Biochemist: The target is a DUF2007 domain-containing protein from Bacillota, possibly just one domain of it: MEAFPVWTVVYITPNVTEAETIRDHLSREGVLVRLRKIGPEDGDGQSLEILVPEAEVGEALEVLNTL

The starting nanobody, numbered sequentially along its chain, is: QVQLVESGGGSVQAGGSLRLSCAASGTVSSIRTVGWFRQAPGKEREGVAALRIVLGLTYYADSVKGRFTVSLDNAKNTVYLQMNSLKPEDTALYYCAAALRLGGYPLAPASYDYWGQGTQVTVSA

Backbone model:
């Protein structure tokens, strides 16, 4: 039986470069990361969510606290 | 506990330049983001520029892109706002602000924990 990770949002930003930079920092520390767009399709008010597996939230938050 | 003191404001004619300084003291190693804001009479405070210190990312309002530059002198715990090609519309009281945690939109006042008292910039036609 496969286990699905529960993905938890740890950061939200409207800036793609910021989201990608943070993802790179998290990945370097071994945290599995996904980005998800939220908001209107035409880009007005759009944001990116940074998601990590629930089991890795503690490590992810420790990394974010250094940034 | 952070204290911020702005300086460098003044009067200048349109097309001129000014450099604002934001000197930080207290627990400055905890600062993650510094932002510059401005407020003209009768208007809401608006974000102008911001620097994510550890990430090394800068942000600018569309109205100032290409004219304003934010930078850091880490040795002096001072953030600068270089303002070039100034316009009468840039006239405002300018504030620096600091956030101790990464988060929130960098040009939103609600993202910031500490504020300076402001320095006046007046640009005449």
């Amino acid at each position: 039986m496969e286990a699905f990770p529960v993905w938890t949002v740890v950061y939200i930003t409207p800036n793609v470069t910021e989201a990608e930079t943070i993802r790179d920092h998290l990945s370097r520390e071994g945290v599995l990361v996904r980005l998800r767009k939220i908001g209107p399709e035409d880009g007005d008010g759009q944001s990116l969510e940074i998601l990590v597996p629930e089991a890795e939230v503690g490590e992810a938050l420790e990394v974010l606290n250094t940034l | 506990q952070v204290q911020l003191v702005e300086s460098g404001g003044g009067s200048v004619q349109a097309g001129g330049s000014l450099r604002l300084s934001c000197a930080a003291s207290g627990t400055v190693s905890s600062i993650r983001t510094v932002g510059w804001f401005r407020q003209a009479p009768g208007k809401e405070r608006e974000g102008v520029a911001a620097l994510r210190i550890v990430l090394g990312l800068t942000y600018y309002a569309d109205s100032v892109k290409g004219r304003f530059t934010v930078s850091l002198d880490n040795a002096k715990n001072t953030v600068y706002l270089q303002m070039n090609s100034l316009k009468p519309e840039d006239t405002a009281l300018y504030y620096c602000a600091a956030a101790l945690r990464l988060g929130g939109y960098p040009l939103a006042p609600a993202s910031y924990d500490y504020w300076g008292q402001g320095t006046q910039v007046t640009v005449s036609a």

How does it sit?

Structural biologist: Every structure and outcome here is computed, not measured. In CDR2, Arg52 hydrogen-bonds to the target's Tyr11 and forms a salt bridge with its Glu18, while Leu57 and Tyr59 lie around the start of the helix bearing Glu18. The binder's Arg32, Val54, Leu55 and Leu102 gather around the target's terminal Leu67, and Tyr105 in CDR3 rests on the target's Pro14. Each step builds on the best design so far and is judged against it; only gains are kept.

Biochemist: Start with L57N. This CDR2 leucine lies against the target's Thr17 and Glu18.

Structural biologist: A large predicted loss, with no reliable placement of the binder. Asparagine is shorter and polar, so it probably covers the nonpolar parts of those side chains poorly.

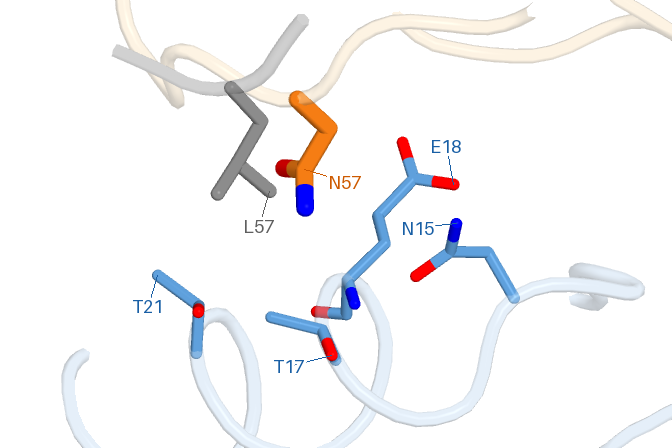
L57N near target Asn15, Thr17, Glu18 and Thr21, with the old side chain gray, the new one orange and target residues blue. The close-ups each come from a single predicted structure, whose polar contacts are dashed; the text counts only contacts that most of the models share.

Biochemist: What about L55G, at the CDR2 leucine touching the target's Ile22 and Leu67?

Structural biologist: It is expected to hurt badly, and the binding mode becomes uncertain. Glycine offers those hydrophobic residues no side chain and may also loosen the loop.

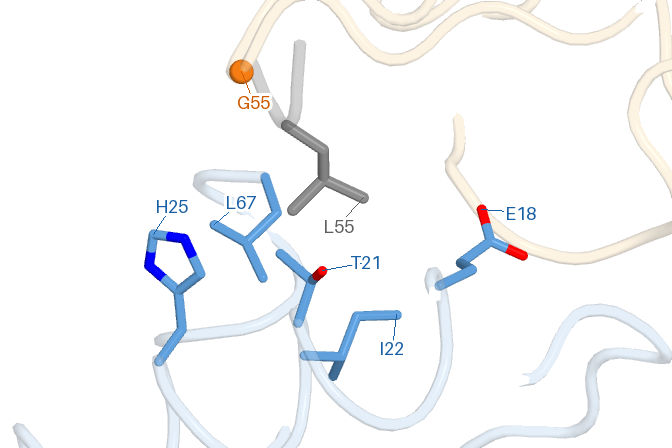
L55G, overlaid on the earlier pose, near target Ile22 and Leu67.

Biochemist: Now L55V, L57R and Y59H, at those two leucines and the tyrosine that touches the target's Asn15 and hydrogen-bonds to its Glu18.

Structural biologist: The trio comes out far behind in the prediction, without a dependable pose. Shortening one leucine and putting a charge in place of the other could weaken the packing, but no single change can be blamed.

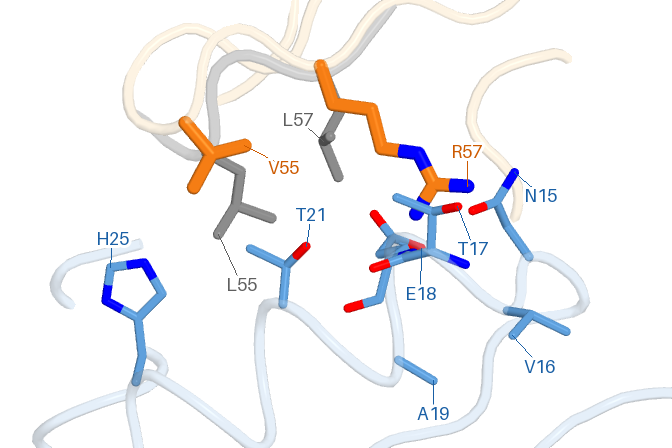
L55V and L57R, overlaid on the earlier pose, near target Thr17, Glu18 and Thr21.

Biochemist: And R52K, at the arginine paired with the target's Tyr11 and Glu18?

Structural biologist: That is predicted to be beneficial and is carried forward. Lysine keeps the hydrogen bond and salt bridge and also lies against Glu18. The backbone of the binder's Gly104 gains a hydrogen bond to Tyr11, though Leu57 leaves the target's Thr17. The smaller charged tip may let CDR3 settle closer.

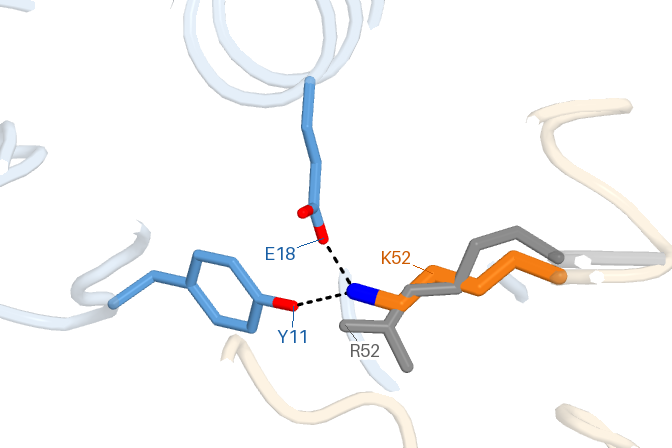
R52K beside target Tyr11 and Glu18.

Biochemist: How does L55I fare? Leu55 still touches the target's Ile22 and Leu67.

Structural biologist: It is predicted to be deleterious. Isoleucine keeps Leu67 but trades Ile22 for the target's Thr21, and the binder's Leu57 regains Thr17. Both side chains are equally large, so branching next to the backbone probably fits less well.

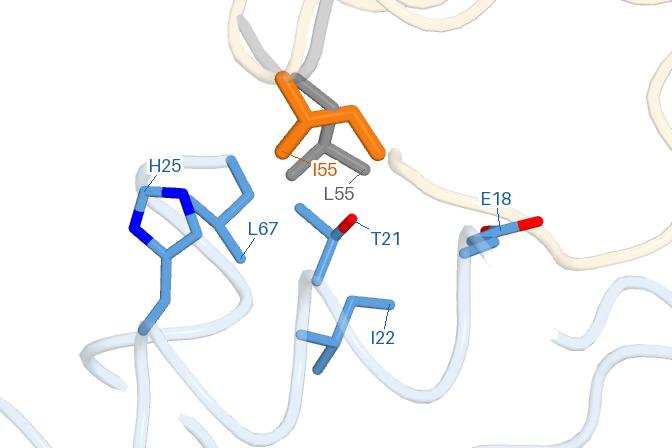
L55I near target Thr21, Ile22 and Leu67.

Biochemist: Take R32G, V54F and G104D. Arg32 in CDR1 and Val54 touch the target's Leu67, Arg32 now also hydrogen-bonds to its Asn65 backbone, and Gly104 bonds to its Tyr11.

Structural biologist: Together they give a large predicted loss, and no convincing complex forms. Stripping one side chain from Leu67, enlarging another there and adding a charge to CDR3 could each contribute.

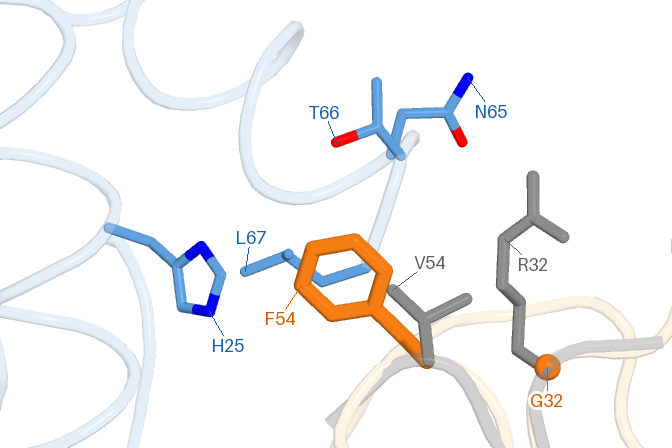
V54F and R32G, overlaid on the earlier pose, near target Asn65, Thr66 and Leu67.

Biochemist: What of L102I? This CDR3 leucine nestles against the target's Tyr11, Ile22 and Leu67.

Structural biologist: It comes out behind in the prediction. Isoleucine keeps those partners and bonds to Tyr11 through its own backbone, but the binder's Gly103 and Gly104 lose their backbone hydrogen bonds to Tyr11. In this background, the new branching seems to shift the loop.

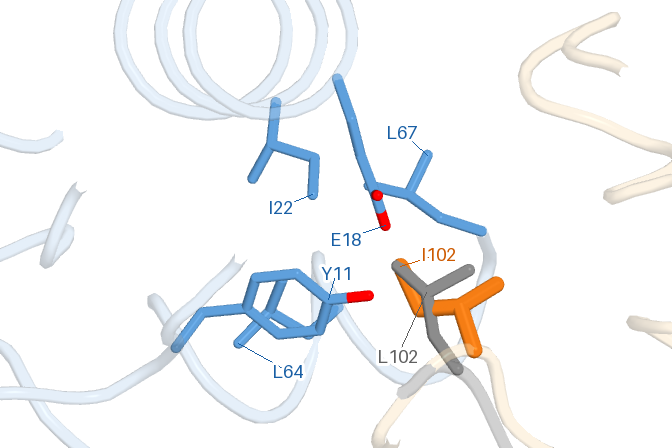
L102I among target Tyr11, Ile22 and Leu67.

Biochemist: Next come R32K, Y59D and Y105W. Arg32 meets the target's Asn65 and Leu67, Tyr59 its Asn15 and Glu18, and Tyr105 its Pro14.

Structural biologist: The set is expected to help and becomes the best design so far. Lys32 keeps the arginine's contacts, Asp59 has no lasting contact, and Leu55 slips off the target's Ile22. Trp105 spreads over the target's Ile12, Thr13 and Pro14. Its broader ring is a plausible source of the gain, though the changes are not separated.

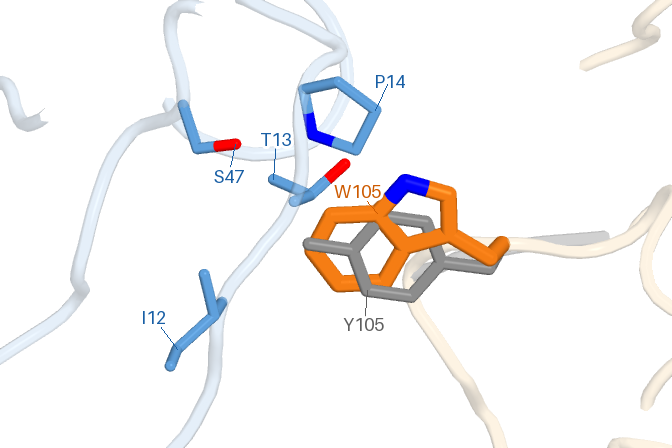
Y105W beside target Ile12, Thr13 and Pro14.

Biochemist: And L55D, now that Leu55 touches only the target's Leu67?

Structural biologist: It is predicted to be strongly deleterious, leaving the pose unresolved. A carboxylate is costly to bury against leucine, and the target's nearby Glu18 may repel it.

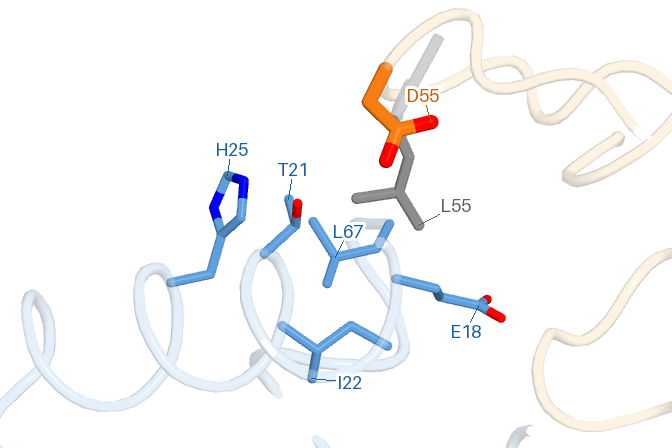
L55D, overlaid on the earlier pose, near target Glu18, Ile22 and Leu67.

Biochemist: Consider V54I, L57F and L102R. Val54 touches the target's Leu67, Leu57 its Glu18, and Leu102 its Tyr11 and Leu67.

Structural biologist: These come out well behind in the prediction, with no trustworthy arrangement. Arginine brings a charge into a largely hydrophobic spot, although the larger side chains at 54 and 57 could also crowd the interface.

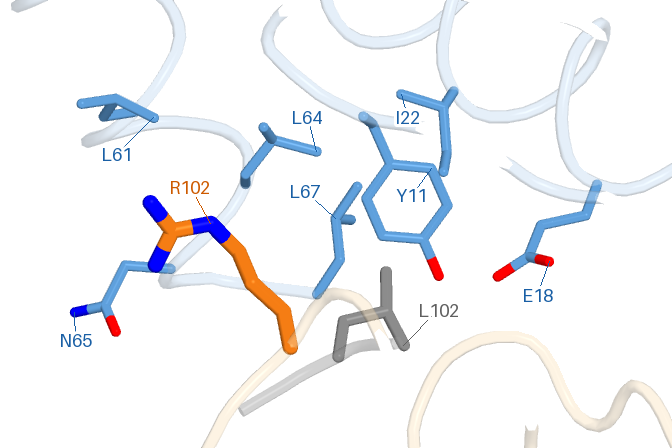
L102R, overlaid on the earlier pose, near target Tyr11, Ile22 and Leu67.

Biochemist: What about K52V, L55T and L57I? Lys52 and Leu57 meet the target's Glu18, and Leu55 its Leu67.

Structural biologist: The predicted loss is large, and the binder finds no clear seat. Valine cannot make the lysine's salt bridge, and all three replacements branch next to the backbone, so lost charge and altered shape may both matter.

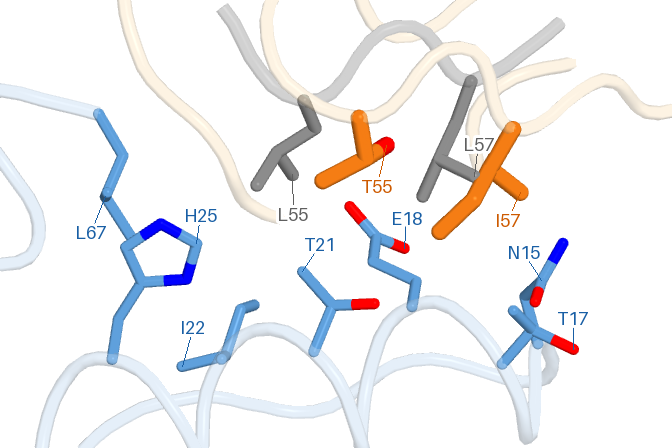
L55T and L57I near target Thr17, Glu18, Ile22 and Leu67.

Biochemist: Then G104I, at the glycine whose backbone bonds to the target's Tyr11.

Structural biologist: That alone is expected to hurt severely, and the docking is no longer credible. The loop may need glycine's backbone freedom, or simply lack room for a side chain.

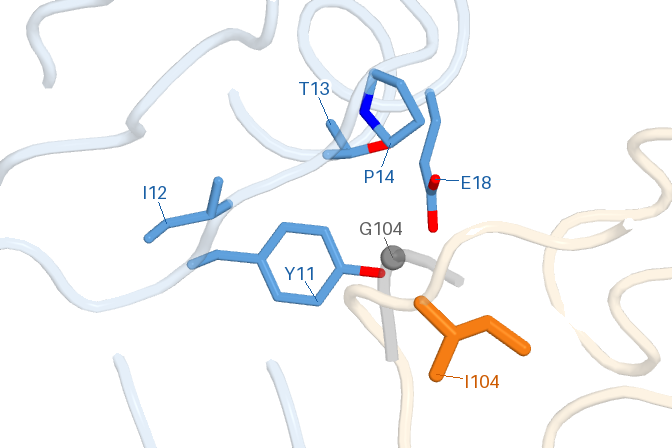
G104I near target Tyr11, Ile12 and Pro14.

Biochemist: How about K52Q, L102R and G103Y? Lys52 pairs with the target's Glu18, Leu102 touches its Tyr11 and Leu67, and the Gly103 backbone bonds to Tyr11.

Structural biologist: The combination is predicted to be highly deleterious. Gln52 only grazes Glu18. Arg102 takes over the salt bridge, keeps its packing and hydrogen-bonds to the Leu67 backbone, while Tyr103 retains the Tyr11 bond. Those contacts don't explain so large a loss; perhaps a charge at 102 is a poor substitute for one at 52.

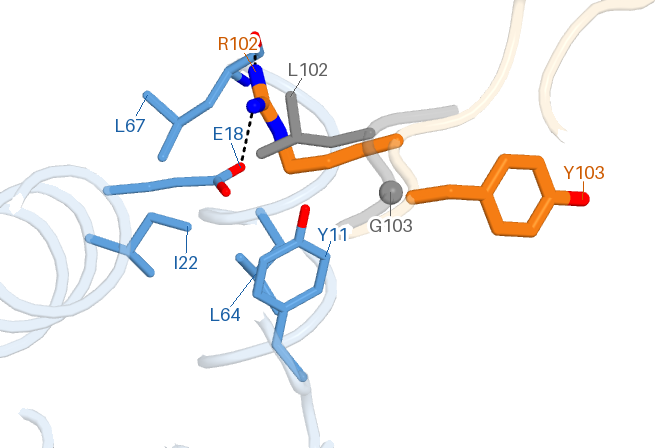
L102R and G103Y near target Tyr11, Glu18 and Leu67.

Biochemist: Now K32L, V54Y and W105M. Lys32 bonds to the target's Asn65 backbone and, like Val54, touches its Leu67; Trp105 covers its Ile12 through Pro14.

Structural biologist: They fall far behind in the prediction, and the orientation is uncertain. Leucine cannot make lysine's side-chain hydrogen bond, tyrosine may crowd Leu67, and methionine lacks a broad ring. Any of these could be responsible.

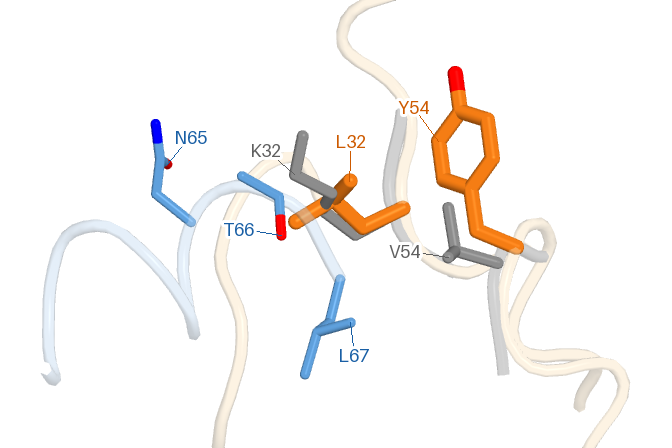
V54Y and K32L, overlaid on the earlier pose, near target Asn65, Thr66 and Leu67.

Biochemist: And V54T, G103N and G104S? The valine touches the target's Leu67, and both glycine backbones bond to its Tyr11.

Structural biologist: A heavy predicted loss. Thr54 and Asn103 keep the old contacts, but Ser104 bonds to the target's Ile12 backbone instead of Tyr11. Trp105 loses the target's Ile12 and Pro14, Lys32 loses its Asn65 bond, and Leu55 picks up Glu18. Even a small side chain at 104 may displace the loop, though it is not isolated here.

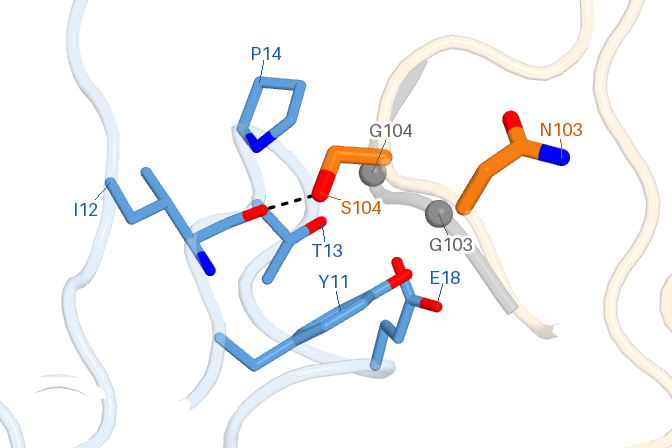
G104S and G103N near target Tyr11, Ile12 and Pro14.

Biochemist: Take L102I, G103N and D113N, all in CDR3. Leu102 touches the target's Tyr11 and Leu67, the Gly103 backbone bonds to Tyr11, and Asp113 has no persistent partner on the target.

Structural biologist: This is a predicted gain, and all three are kept. Ile102 adds the target's Ile22, Asn103 keeps the backbone bond, and Asn113 stays clear of the target. Lys32 swaps its Asn65 bond for packing against the target's Thr66. Unlike with L102I alone, positions 103 and 104 stay bonded to Tyr11, so the altered surroundings may accommodate isoleucine. Removing a negative charge might also suit this acidic target, but the credit cannot be divided.

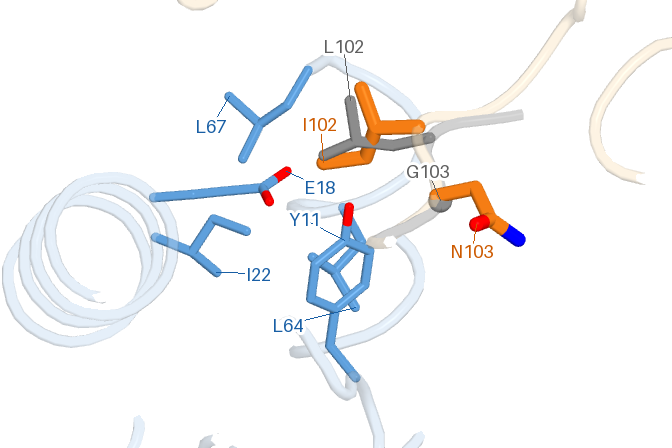
L102I and G103N near target Tyr11, Ile22 and Leu67.

Biochemist: What does G104K do? That glycine still bonds to the target's Tyr11.

Structural biologist: It is expected to hurt greatly. Lys104 loses that bond and leans on the target's Ile12, which Trp105 gives up, while Leu55 touches the target's Glu18. The new side chain seems to displace the tryptophan.

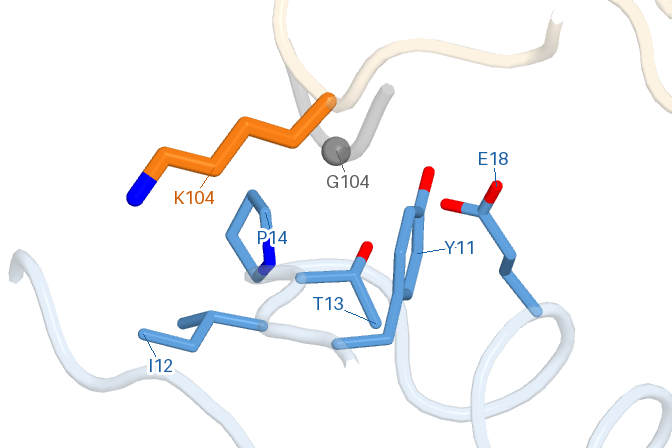
G104K near target Tyr11, Ile12 and Pro14.

Biochemist: And K52L, L55M and G104R? Lys52 engages the target's Tyr11 and Glu18, Leu55 its Leu67, and Gly104 its Tyr11.

Structural biologist: They come out far behind in the prediction, with no well-defined complex. Losing the salt bridge and the glycine could each be costly, so this says little about methionine at 55.

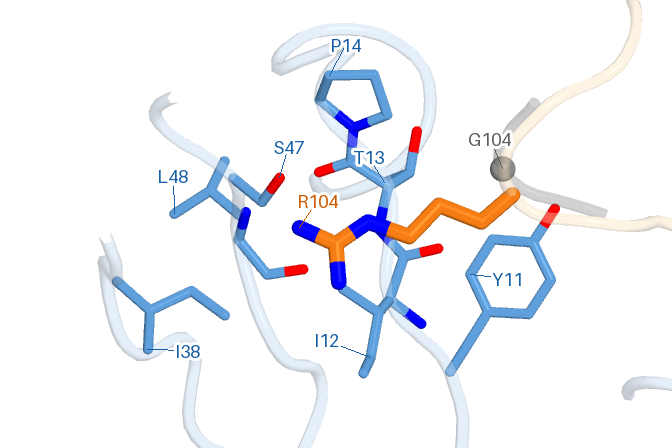
G104R, overlaid on the earlier pose, near target Tyr11, Ile12 and Pro14.

Biochemist: Which design is best overall?

Structural biologist: The one carrying R32K, R52K, Y59D, L102I, G103N, Y105W and D113N. It comes out far ahead of the start in the prediction, with a confidently modelled interface. Its sequence is: QVQLVESGGGSVQAGGSLRLSCAASGTVSSIKTVGWFRQAPGKEREGVAALKIVLGLTDYADSVKGRFTVSLDNAKNTVYLQMNSLKPEDTALYYCAAALRINGWPLAPASYNYWGQGTQVTVSA

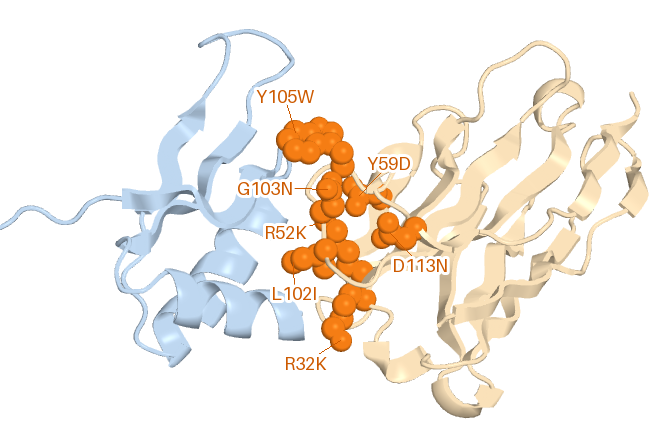
The whole final complex, with the target pale blue, the binder pale orange and side chains that differ from the start as orange spheres.

Biochemist: So what does this target want from a binder?

Structural biologist: The predictions favor lysine at binder position 52, pairing with the target's Glu18 and Tyr11, and a CDR3 backbone that hydrogen-bonds to Tyr11 at 103 and 104. Position 103 accepts asparagine, but 104 wants glycine.

Around the target's Leu67, they favor Val54, Leu55 and an aliphatic side chain at 102, where isoleucine's merit depends on context, with Lys32 alongside. Leu57 lies against the target's Glu18, and Trp105 covers its Ile12 and Pro14. The tryptophan and Lys32 arrive together, so their individual value is less certain, while Tyr59's contacts appear dispensable.

The clearest things to avoid, by these predictions, are a side chain at 104, glycine, aspartate or isoleucine at 55, and asparagine at 57. An uncharged residue at 52, arginine at 102 and aromatic rings at 54 also look unfavorable, though each appears only alongside other changes.